Side-chain swaps in a nanobody against an S24/S26 peptidase domain protein

The target is a Peptidase S24/S26A/S26B/S26C domain-containing protein from Pseudomonadota, possibly just one domain of it.

Target sequence: MINVGSDHVLIDRMLVAEPSRTVIISIKGDSMMDAGLIDGDNIVVKREEIYKSGDIVVAIVDGDFTVKYLAKDAQGFYLKPGNQAYDDIRAKQEMKIFGLVTGSFRVY

Its site combines strand residues (Leu70, Lys72, Phe77, Met95, Lys96, Ile97) with loop residues (Glu49, Ile50, Tyr51, Lys52, Gln93, Glu94), mixing hydrophobic side chains with charges of both signs.

Starting nanobody sequence: QVQLQESGGGLVQAGGSLRVSCAASGRTFSTYSMAWFRQAPGKEREFLAAMTDDGIEAYGDSVRGRFTISRDYAKNSVDLQLDGLRPEDTAVYYCAAVRVRSGFDDAEDYDYWGQGTQVTVSS

Structure prediction before any mutation:
């Protein structure tokens, strides 16, 4: 199925369904390589009311922003890298989820 | 540590209203997300509503448009206004909290629970 008159619209609809709640962020580093995210990628981040374990999130942990999997175990919520070279992250004081990563794109 | 205390339950006729309240200890709201669940006999706990630290409200599908969550900062409480009550709303209503400043809709995501308050809706 080809939509020759709506190339920009198709891409917009695939990535940003709710523009007023969505921001684009460039990432640094390789801690999410197993999720297919590499240094310099652009991620599509949507503000949500409800999050779930397994989501890829932008989170604020003790004042620091990071992109990781949201996970939970018997000790509570934590952030899990998508790269075994990196350690899990647990907040010492507080954790807030900034948004849900719903997509990504790469410009060469 | 957070301690939660529900109040405001009772008996009400169908179509009526109740307000249930969840009082929390200390400065709980600054680092916790709060939610309301309910559980009828023989059923799993059902998500009703959550409020994030910046005031965003989320509702379960079965109660959207009938229930309203709100915060009372002076009382350090999170309230749930129950309007248009039906007999199937009969349940124990629970307040819950978790130390992440974001909303969740799974009962297992919450670490702290109140004792519950009974709401009974007669025909």
């Amino acid at each position: 199925m080809i939509n020759v008159g709506s190339d920009h619209v198709l891409i917009d609809r695939m990535l940003v369904a709710e523009p007023s709640r969505t921001v684009i962020i460039s990432i640094k580093g390789d801690s999410m390589m197993d999720a297919g995210l590499i240094d310099g990628d652009n991620i599509v981040v949507k503000r949500e009311e409800i999050y779930k374990s397994g989501d890829i999130v932008v989170a604020i942990v003790d004042g620091d922003f990071t992109v990781k999997y949201l996970a939970k175990d018997a000790q509570g919520f934590y952030l899990k890298p998508g790269n075994q070279a990196y350690d899990d992250i647990r907040a010492k004081q507080e954790m807030k989820i900034f948004g849900l990563v719903t997509g990504s794109f790469r410009v060469y | 540590q957070v301690q939660l205390q529900e109040s405001g339950g009772g008996l009400v006729q169908a179509g009526g209203s109740l307000r249930v309240s969840c009082a929390a200890s200390g400065r709980t709201f600054s680092t916790y997300s709060m939610a309301w669940f309910r559980q009828a006999p023989g059923k799993e706990r059902e998500f009703l509503a959550a409020m994030t630290d910046d005031g965003i409200e989320a509702y379960g599908d079965s109660v959207r448009g009938r229930f309203t969550i709100s915060r009372d900062y002076a009382k350090n409480s999170v309230d749930l206004q129950l309007d248009g009550l039906r007999p199937e709303d009969t349940a124990v209503y629970y307040c819950a909290a978790v130390r992440v400043r974001s909303g969740f809709d799974d009962a297992e995501d919450y670490d702290y629970w109140g004792q519950g308050t009974q709401v009974t809706v007669s025909s």

Numbering is sequential along each chain and follows no antibody scheme. Every swap is in the binder, within its CDR3 loop unless stated otherwise. Each round is compared with the parent, the best design so far. All structures and outcomes here are a model's predictions, plausible but untested by experiment.

Would ordering Phe104Met give me a better binder than I have now?

Prediction: No, a far worse binder. The parent's Phe104 rests against the target's Tyr51, Phe77 and Ile97, and with methionine the model finds no reliable binding pose. Methionine is also hydrophobic, but its flexible chain probably cannot replace a flat, rigid ring among these aromatic and aliphatic neighbours.

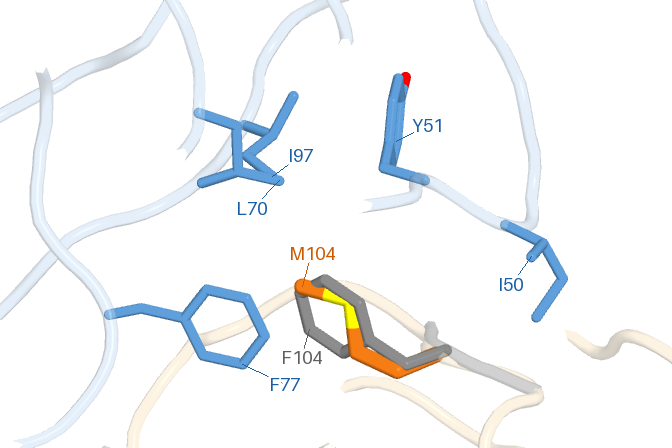
Phe104Met near the target's Tyr51, Phe77 and Ile97, with the old side chain gray, the new one orange and target residues blue. In every panel, a dashed line is a polar contact in that particular model; the discussion ignores those that don't recur across predictions.

Does Phe104Gly+Glu108Asn disrupt the binder's association with the target?

Prediction: Yes, severely, and no dependable pose remains. Glycine removes the ring at 104 altogether, while asparagine replaces a glutamate whose backbone hydrogen-bonds to the target's Lys72. Given the methionine result, the missing ring is the likelier cause, though this round cannot separate the swaps.

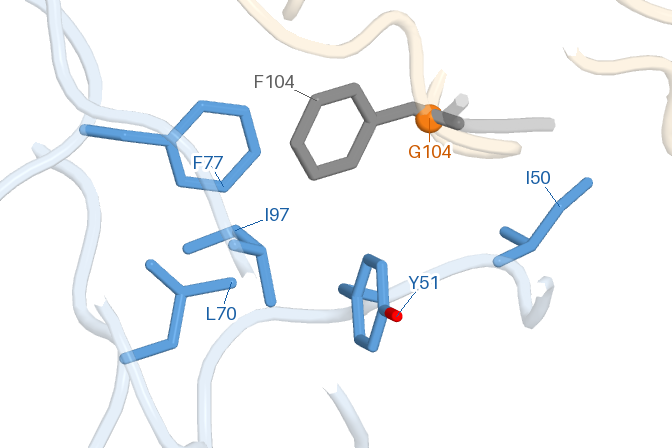
Phe104Gly with the target's Tyr51, Leu70, Phe77 and Ile97.

Could you check whether the Gly103Ser+Asp111Trp version is a better binder than the parent?

Prediction: No, it is a much poorer binder, which the model cannot place with confidence. Gly103 makes backbone hydrogen bonds with the target's Glu49 and Tyr51, and Asp111 forms a salt bridge with the target's Lys72. A polar side chain at 103 or a bulky, uncharged one at 111 could be responsible.

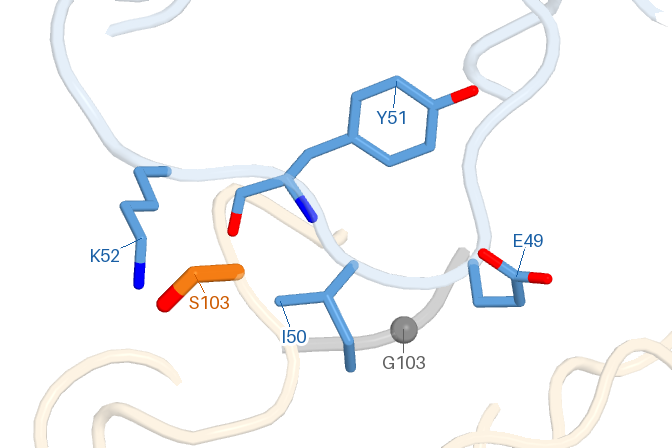
Gly103Ser, laid onto the parent's pose, with the target's Glu49, Ile50, Tyr51 and Lys52.

Any binding penalty from Arg99Lys+Asp111Ser?

Prediction: None; it is a bonus. Arg99 hydrogen-bonds to the backbone of the target's Gln93, whereas Lys99 only grazes that residue, and Ser111 makes no lasting contact. These losses do not explain the gain, and neither swap can be credited alone. The target's Lys72 still has a partner, however, since the binder's Asp109 now forms a salt bridge with it. This design becomes the parent.

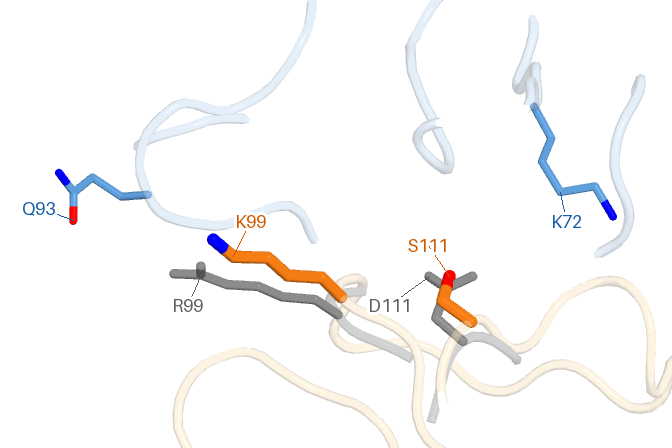
Arg99Lys+Asp111Ser with the target's Lys72 and Gln93.

Is Arg101Tyr+Asp109Leu likely to hurt the interaction with the target?

Prediction: Yes, it likely hurts a great deal, leaving no trustworthy pose. Arg101 forms a salt bridge with the target's Glu94, bonds backbone to backbone with its Met95 and leans on its Lys96. Asp109 pairs with the target's Lys72 and touches its Phe77. Both replacements are neutral, so losing either salt bridge, or both, may be the cause.

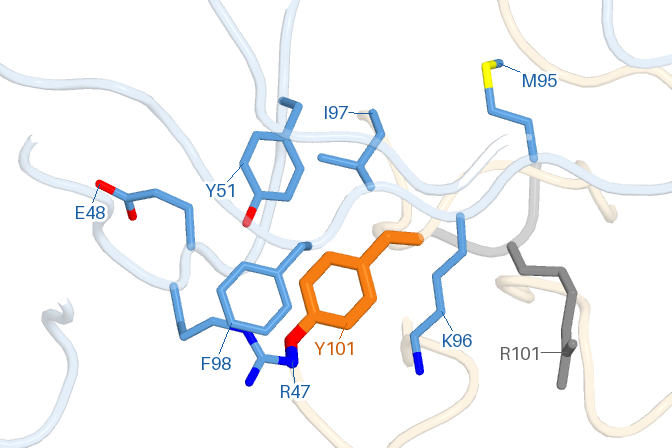
Arg101Tyr with the target's Met95, Lys96 and Ile97.

Would ordering Gly103Ile get me a better binder?

Prediction: Yes, a far better binder. Ile103 keeps the backbone hydrogen bond with the target's Tyr51 but gives up the one with its Glu49. The binder's Ile56, in CDR2, also leaves that glutamate, and its Val100 leaves the target's Ile97. These losses do not account for the gain. Perhaps isoleucine steadies a loop that glycine leaves flexible. The new parent carries Ile103 along with Lys99 and Ser111.

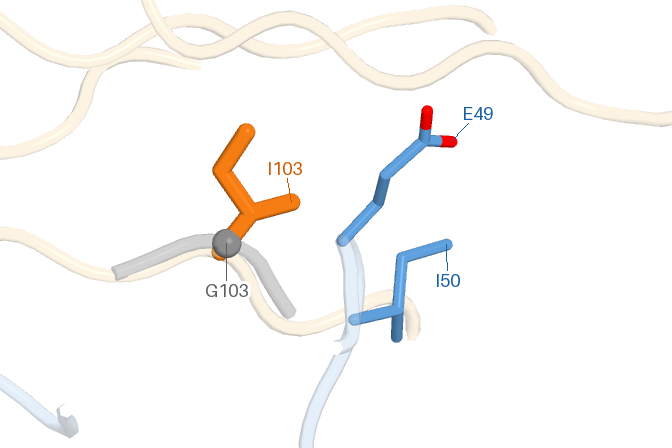
Gly103Ile with the target's Glu49 and Ile50.

Does Ser111Asp disrupt association with the target?

Prediction: No, association is essentially unaffected. Where serine has no steady contact, the restored aspartate forms a salt bridge with the target's Lys72, but the binder's Asp109 loses its own bridge to that lysine. The acids appear to trade one partner, so the extra charge adds nothing. The parent keeps Ser111.

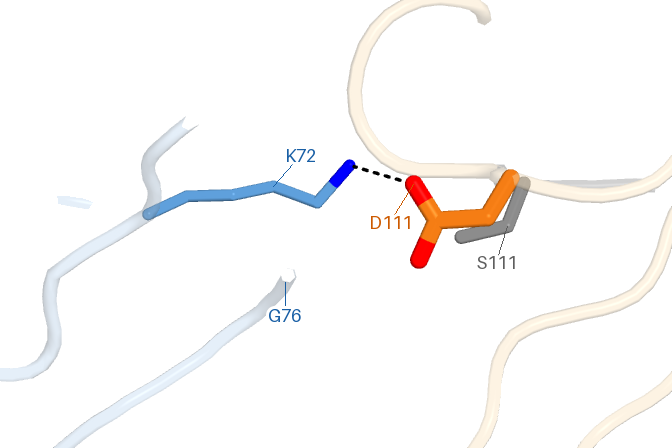
Ser111Asp with the target's Lys72 and Gly76.

Is the Thr31Ile+Ser102Trp version a better binder than the parent?

Prediction: No, it is far poorer and has no credible pose. Thr31, in CDR1, lies against the target's Glu94. Ser102 sits against the target's Ile97 and hydrogen-bonds to its backbone. Tryptophan may be too large for that close approach, and isoleucine puts a nonpolar group beside an acid, but the effects cannot be told apart.

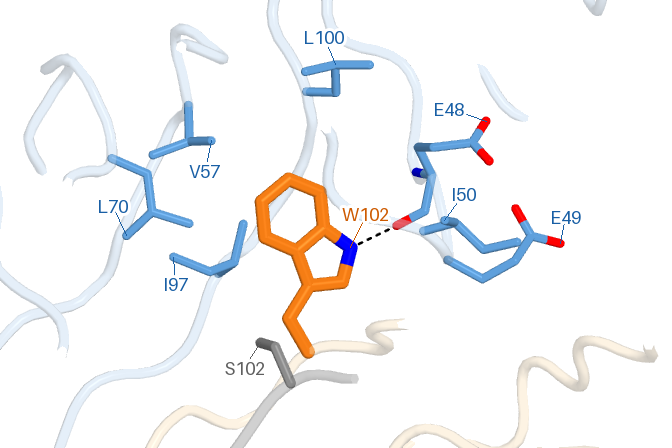
Ser102Trp with the target's Glu49, Ile50, Leu70 and Ile97.

Any binding penalty from Ile103Phe?

Prediction: Yes, a large penalty. Phe103 keeps the backbone bond with the target's Tyr51 and adds contact with its Ile50, while the binder's Val100 returns to the target's Ile97. However, Phe104 loses the parent's contact with the target's Leu70, and Asp105 loses its salt bridge with the target's Lys52. The larger ring seems to gain its own packing by displacing its neighbours.

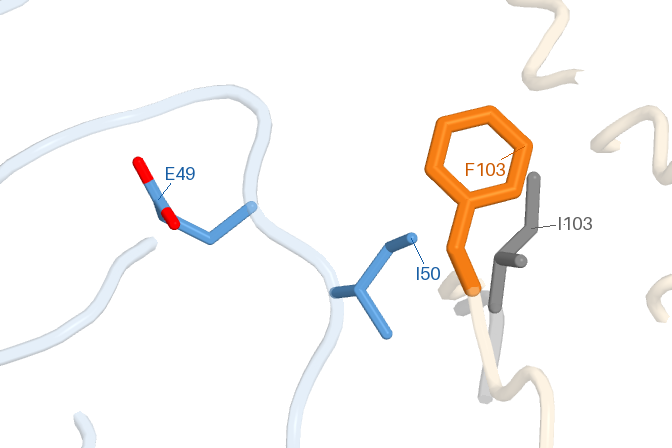
Ile103Phe with the target's Glu49 and Ile50.

Could you let me know whether Ile103Lys+Phe104Leu is likely to hurt the interaction?

Prediction: Yes, it likely hurts badly, and the pose becomes uncertain. Lysine brings a positive charge to the position whose backbone bonds with the target's Tyr51. Leucine removes the ring that meets the target's Tyr51, Leu70, Phe77 and Ile97. The result fits a need for phenylalanine at 104, although the lysine may contribute too.

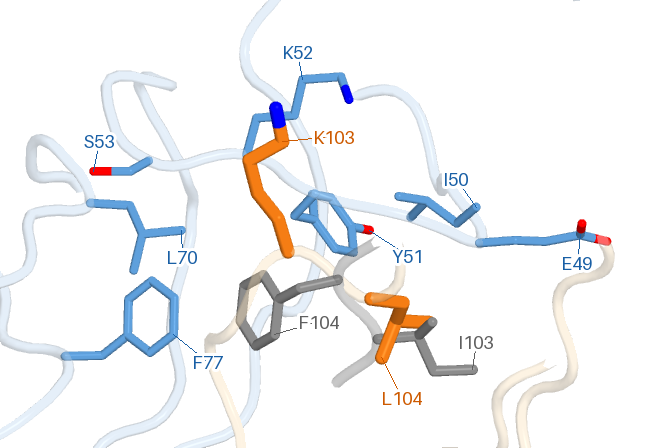
Ile103Lys+Phe104Leu, laid onto the parent's pose, with the target's Glu49, Tyr51, Leu70 and Phe77.

Would ordering Ser102Glu give me a better binder?

Prediction: No, a much worse binder, with no convincing pose. Serine is small enough to nestle against the target's Ile97 while bonding to its backbone. Glutamate is longer and charged, so it probably crowds this spot and is costly to strip of water beside a hydrophobic residue.

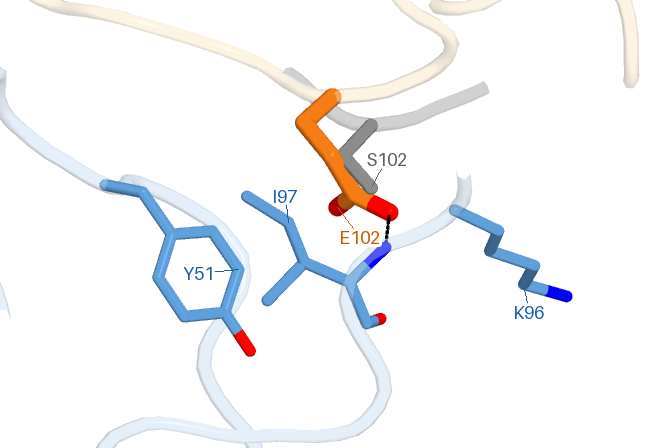
Ser102Glu with the target's Tyr51, Lys96 and Ile97.

Does Arg101Trp disrupt the binder's association with the target?

Prediction: Yes, strongly. Trp101 retains the backbone bond with the target's Met95 and the contact with its Lys96, but loses both the salt bridge and the packing with its Glu94. New contacts from the binder's Lys99, Val100 and Ile103, to the target's Gln93, Ile97 and Ile50 respectively, do not compensate. Tyrosine also lacks the charge, so pairing with the glutamate looks like arginine's key contribution.

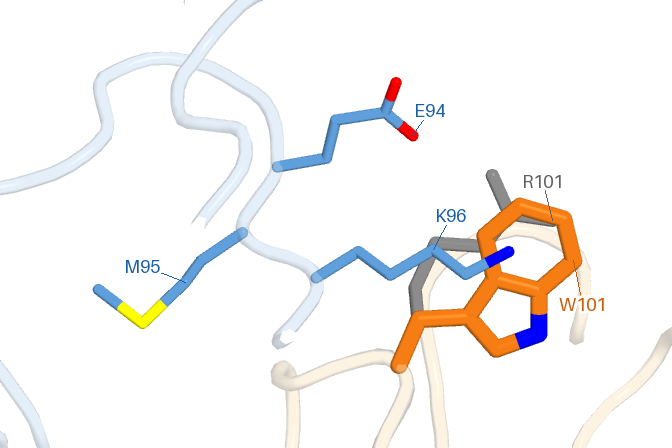
Arg101Trp with the target's Glu94, Met95 and Lys96.

I would be grateful for a check: is the Tyr32Lys version a better binder than the parent?

Prediction: No, it is a far poorer binder. Tyr32, in CDR1, has no steady contact with the target, and lysine only brushes the target's Glu94. Ile103 gains the target's Ile50, but Thr31 loses the target's Glu94 and Phe104 loses its Leu70. These scattered shifts suggest that the tyrosine helps hold the binder's loops in position.

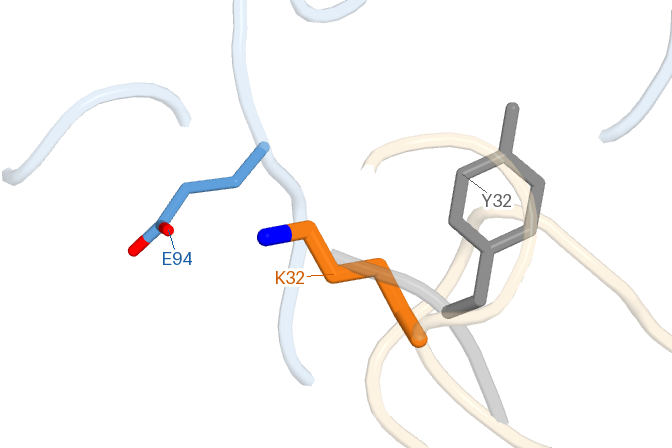
Tyr32Lys with the target's Glu94.

Any binding penalty from Thr31Ala+Ile103Trp?

Prediction: Yes, a heavy one, and no reliable pose is found. Alanine trims the CDR1 side chain that touches the target's Glu94, while tryptophan adds bulk beside the backbone bond to its Tyr51. Phenylalanine alone is already unfavorable at 103, so an even larger ring is a reasonable suspect, though Ala31 may share the blame.

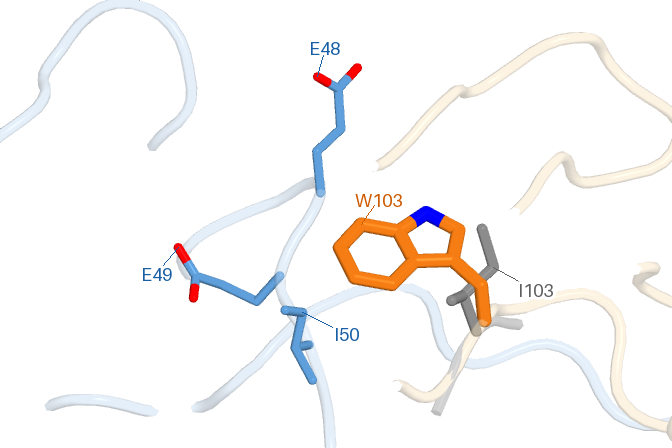
Ile103Trp with the target's Glu48, Glu49 and Ile50.

Is Ser102Lys likely to hurt the interaction with the target?

Prediction: Yes, very much, and the model cannot settle on a pose. Lysine replaces the compact hydroxyl side chain next to the target's Ile97 with a long, positive one. Since both charges fare badly here, as does the pair containing tryptophan, limited room is the simplest common explanation.

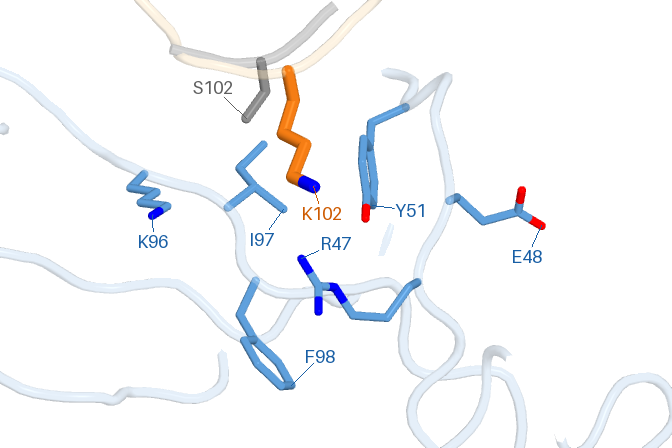
Ser102Lys with the target's Tyr51, Lys96, Ile97 and Phe98.

Would ordering Ala107Gly+Glu108Gly give me a better binder than the parent?

Prediction: No, a far worse binder that lacks a dependable pose. Ala107 makes no lasting contact, and Glu108 reaches the target's Lys72 through its backbone, which glycine could in principle still do. Direct contacts therefore explain little. Adjacent glycines may make the loop too floppy to hold its binding shape.

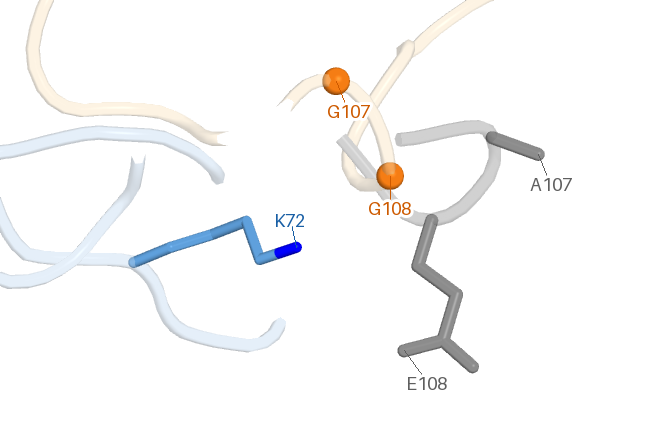
Ala107Gly+Glu108Gly, laid onto the parent's pose, with the target's Lys72.

Does Asp109Glu disrupt association with the target?

Prediction: Yes, association is greatly weakened. Glu109 still touches the target's Phe77, but it gives up the salt bridge with the target's Lys72 and hydrogen-bonds to its Ser53 instead. The extra methylene apparently sends the same charge to a different place. Unlike in the Ser111Asp round, there is no acid at 111 to take over the lysine.

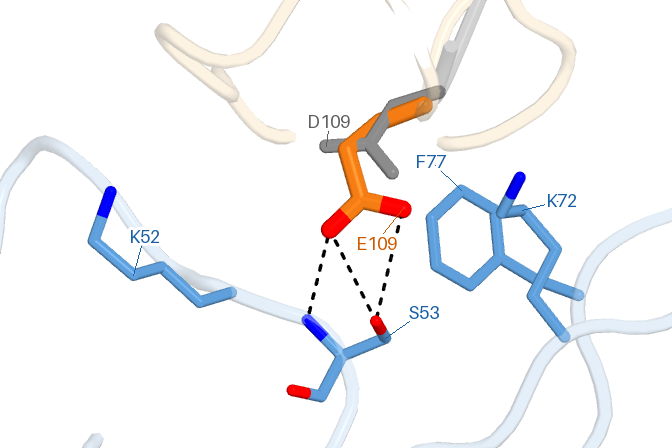
Asp109Glu with the target's Lys52, Ser53, Lys72 and Phe77.

Could you tell me whether the Lys99Gln+Ile103Thr version is a better binder than the parent?

Prediction: No, it is much poorer. Gln99 hydrogen-bonds to the backbone of the target's Gln93, which lysine only skims. Thr103 keeps the bond with the target's Tyr51 and adds one to the backbone of its Glu49, but Phe104 loses the target's Leu70. The added polar bonds may not repay the lost hydrophobic contact, though neither swap is isolated.

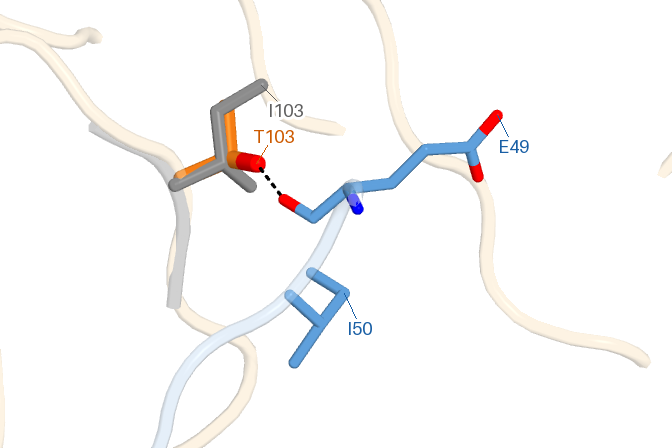
Ile103Thr with the target's Glu49 and Ile50.

The best design overall carries Arg99Lys+Gly103Ile+Asp111Ser. It is predicted to bind far better than the starting nanobody, with a confidently modelled interface.

Final sequence: QVQLQESGGGLVQAGGSLRVSCAASGRTFSTYSMAWFRQAPGKEREFLAAMTDDGIEAYGDSVRGRFTISRDYAKNSVDLQLDGLRPEDTAVYYCAAVKVRSIFDDAEDYSYWGQGTQVTVSS

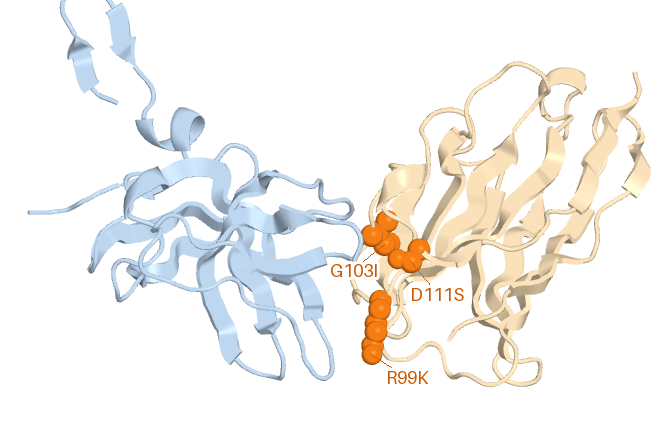
The final complex, with the target pale blue, the binder pale orange and the side chains that differ from the start shown as orange spheres.

The predictions favor a binder whose CDR3 carries most of the interface. At its centre, they favor phenylalanine at 104, against the target's Tyr51, Leu70, Phe77 and Ile97, with valines at 98 and 100 also covering the target's Phe77. Position 102 suits a small serine that bonds to the backbone of the target's Ile97, and 103 suits the medium-sized, nonpolar isoleucine.

Around this core, they favor precisely placed charges: Arg101 for the target's Glu94, Asp105 for its Lys52 and the short Asp109 for its Lys72. Lysine at 99 and serine at 111 serve with little direct contact, and a second acid at 111 brings no predicted benefit.

They argue against removing the ring at 104, long or charged side chains at 102, aromatics at 101 or 103, a longer acid at 109, paired glycines at 107 and 108, and lysine in place of Tyr32. New contacts are not expected to help when they come at the cost of the central packing or these salt bridges.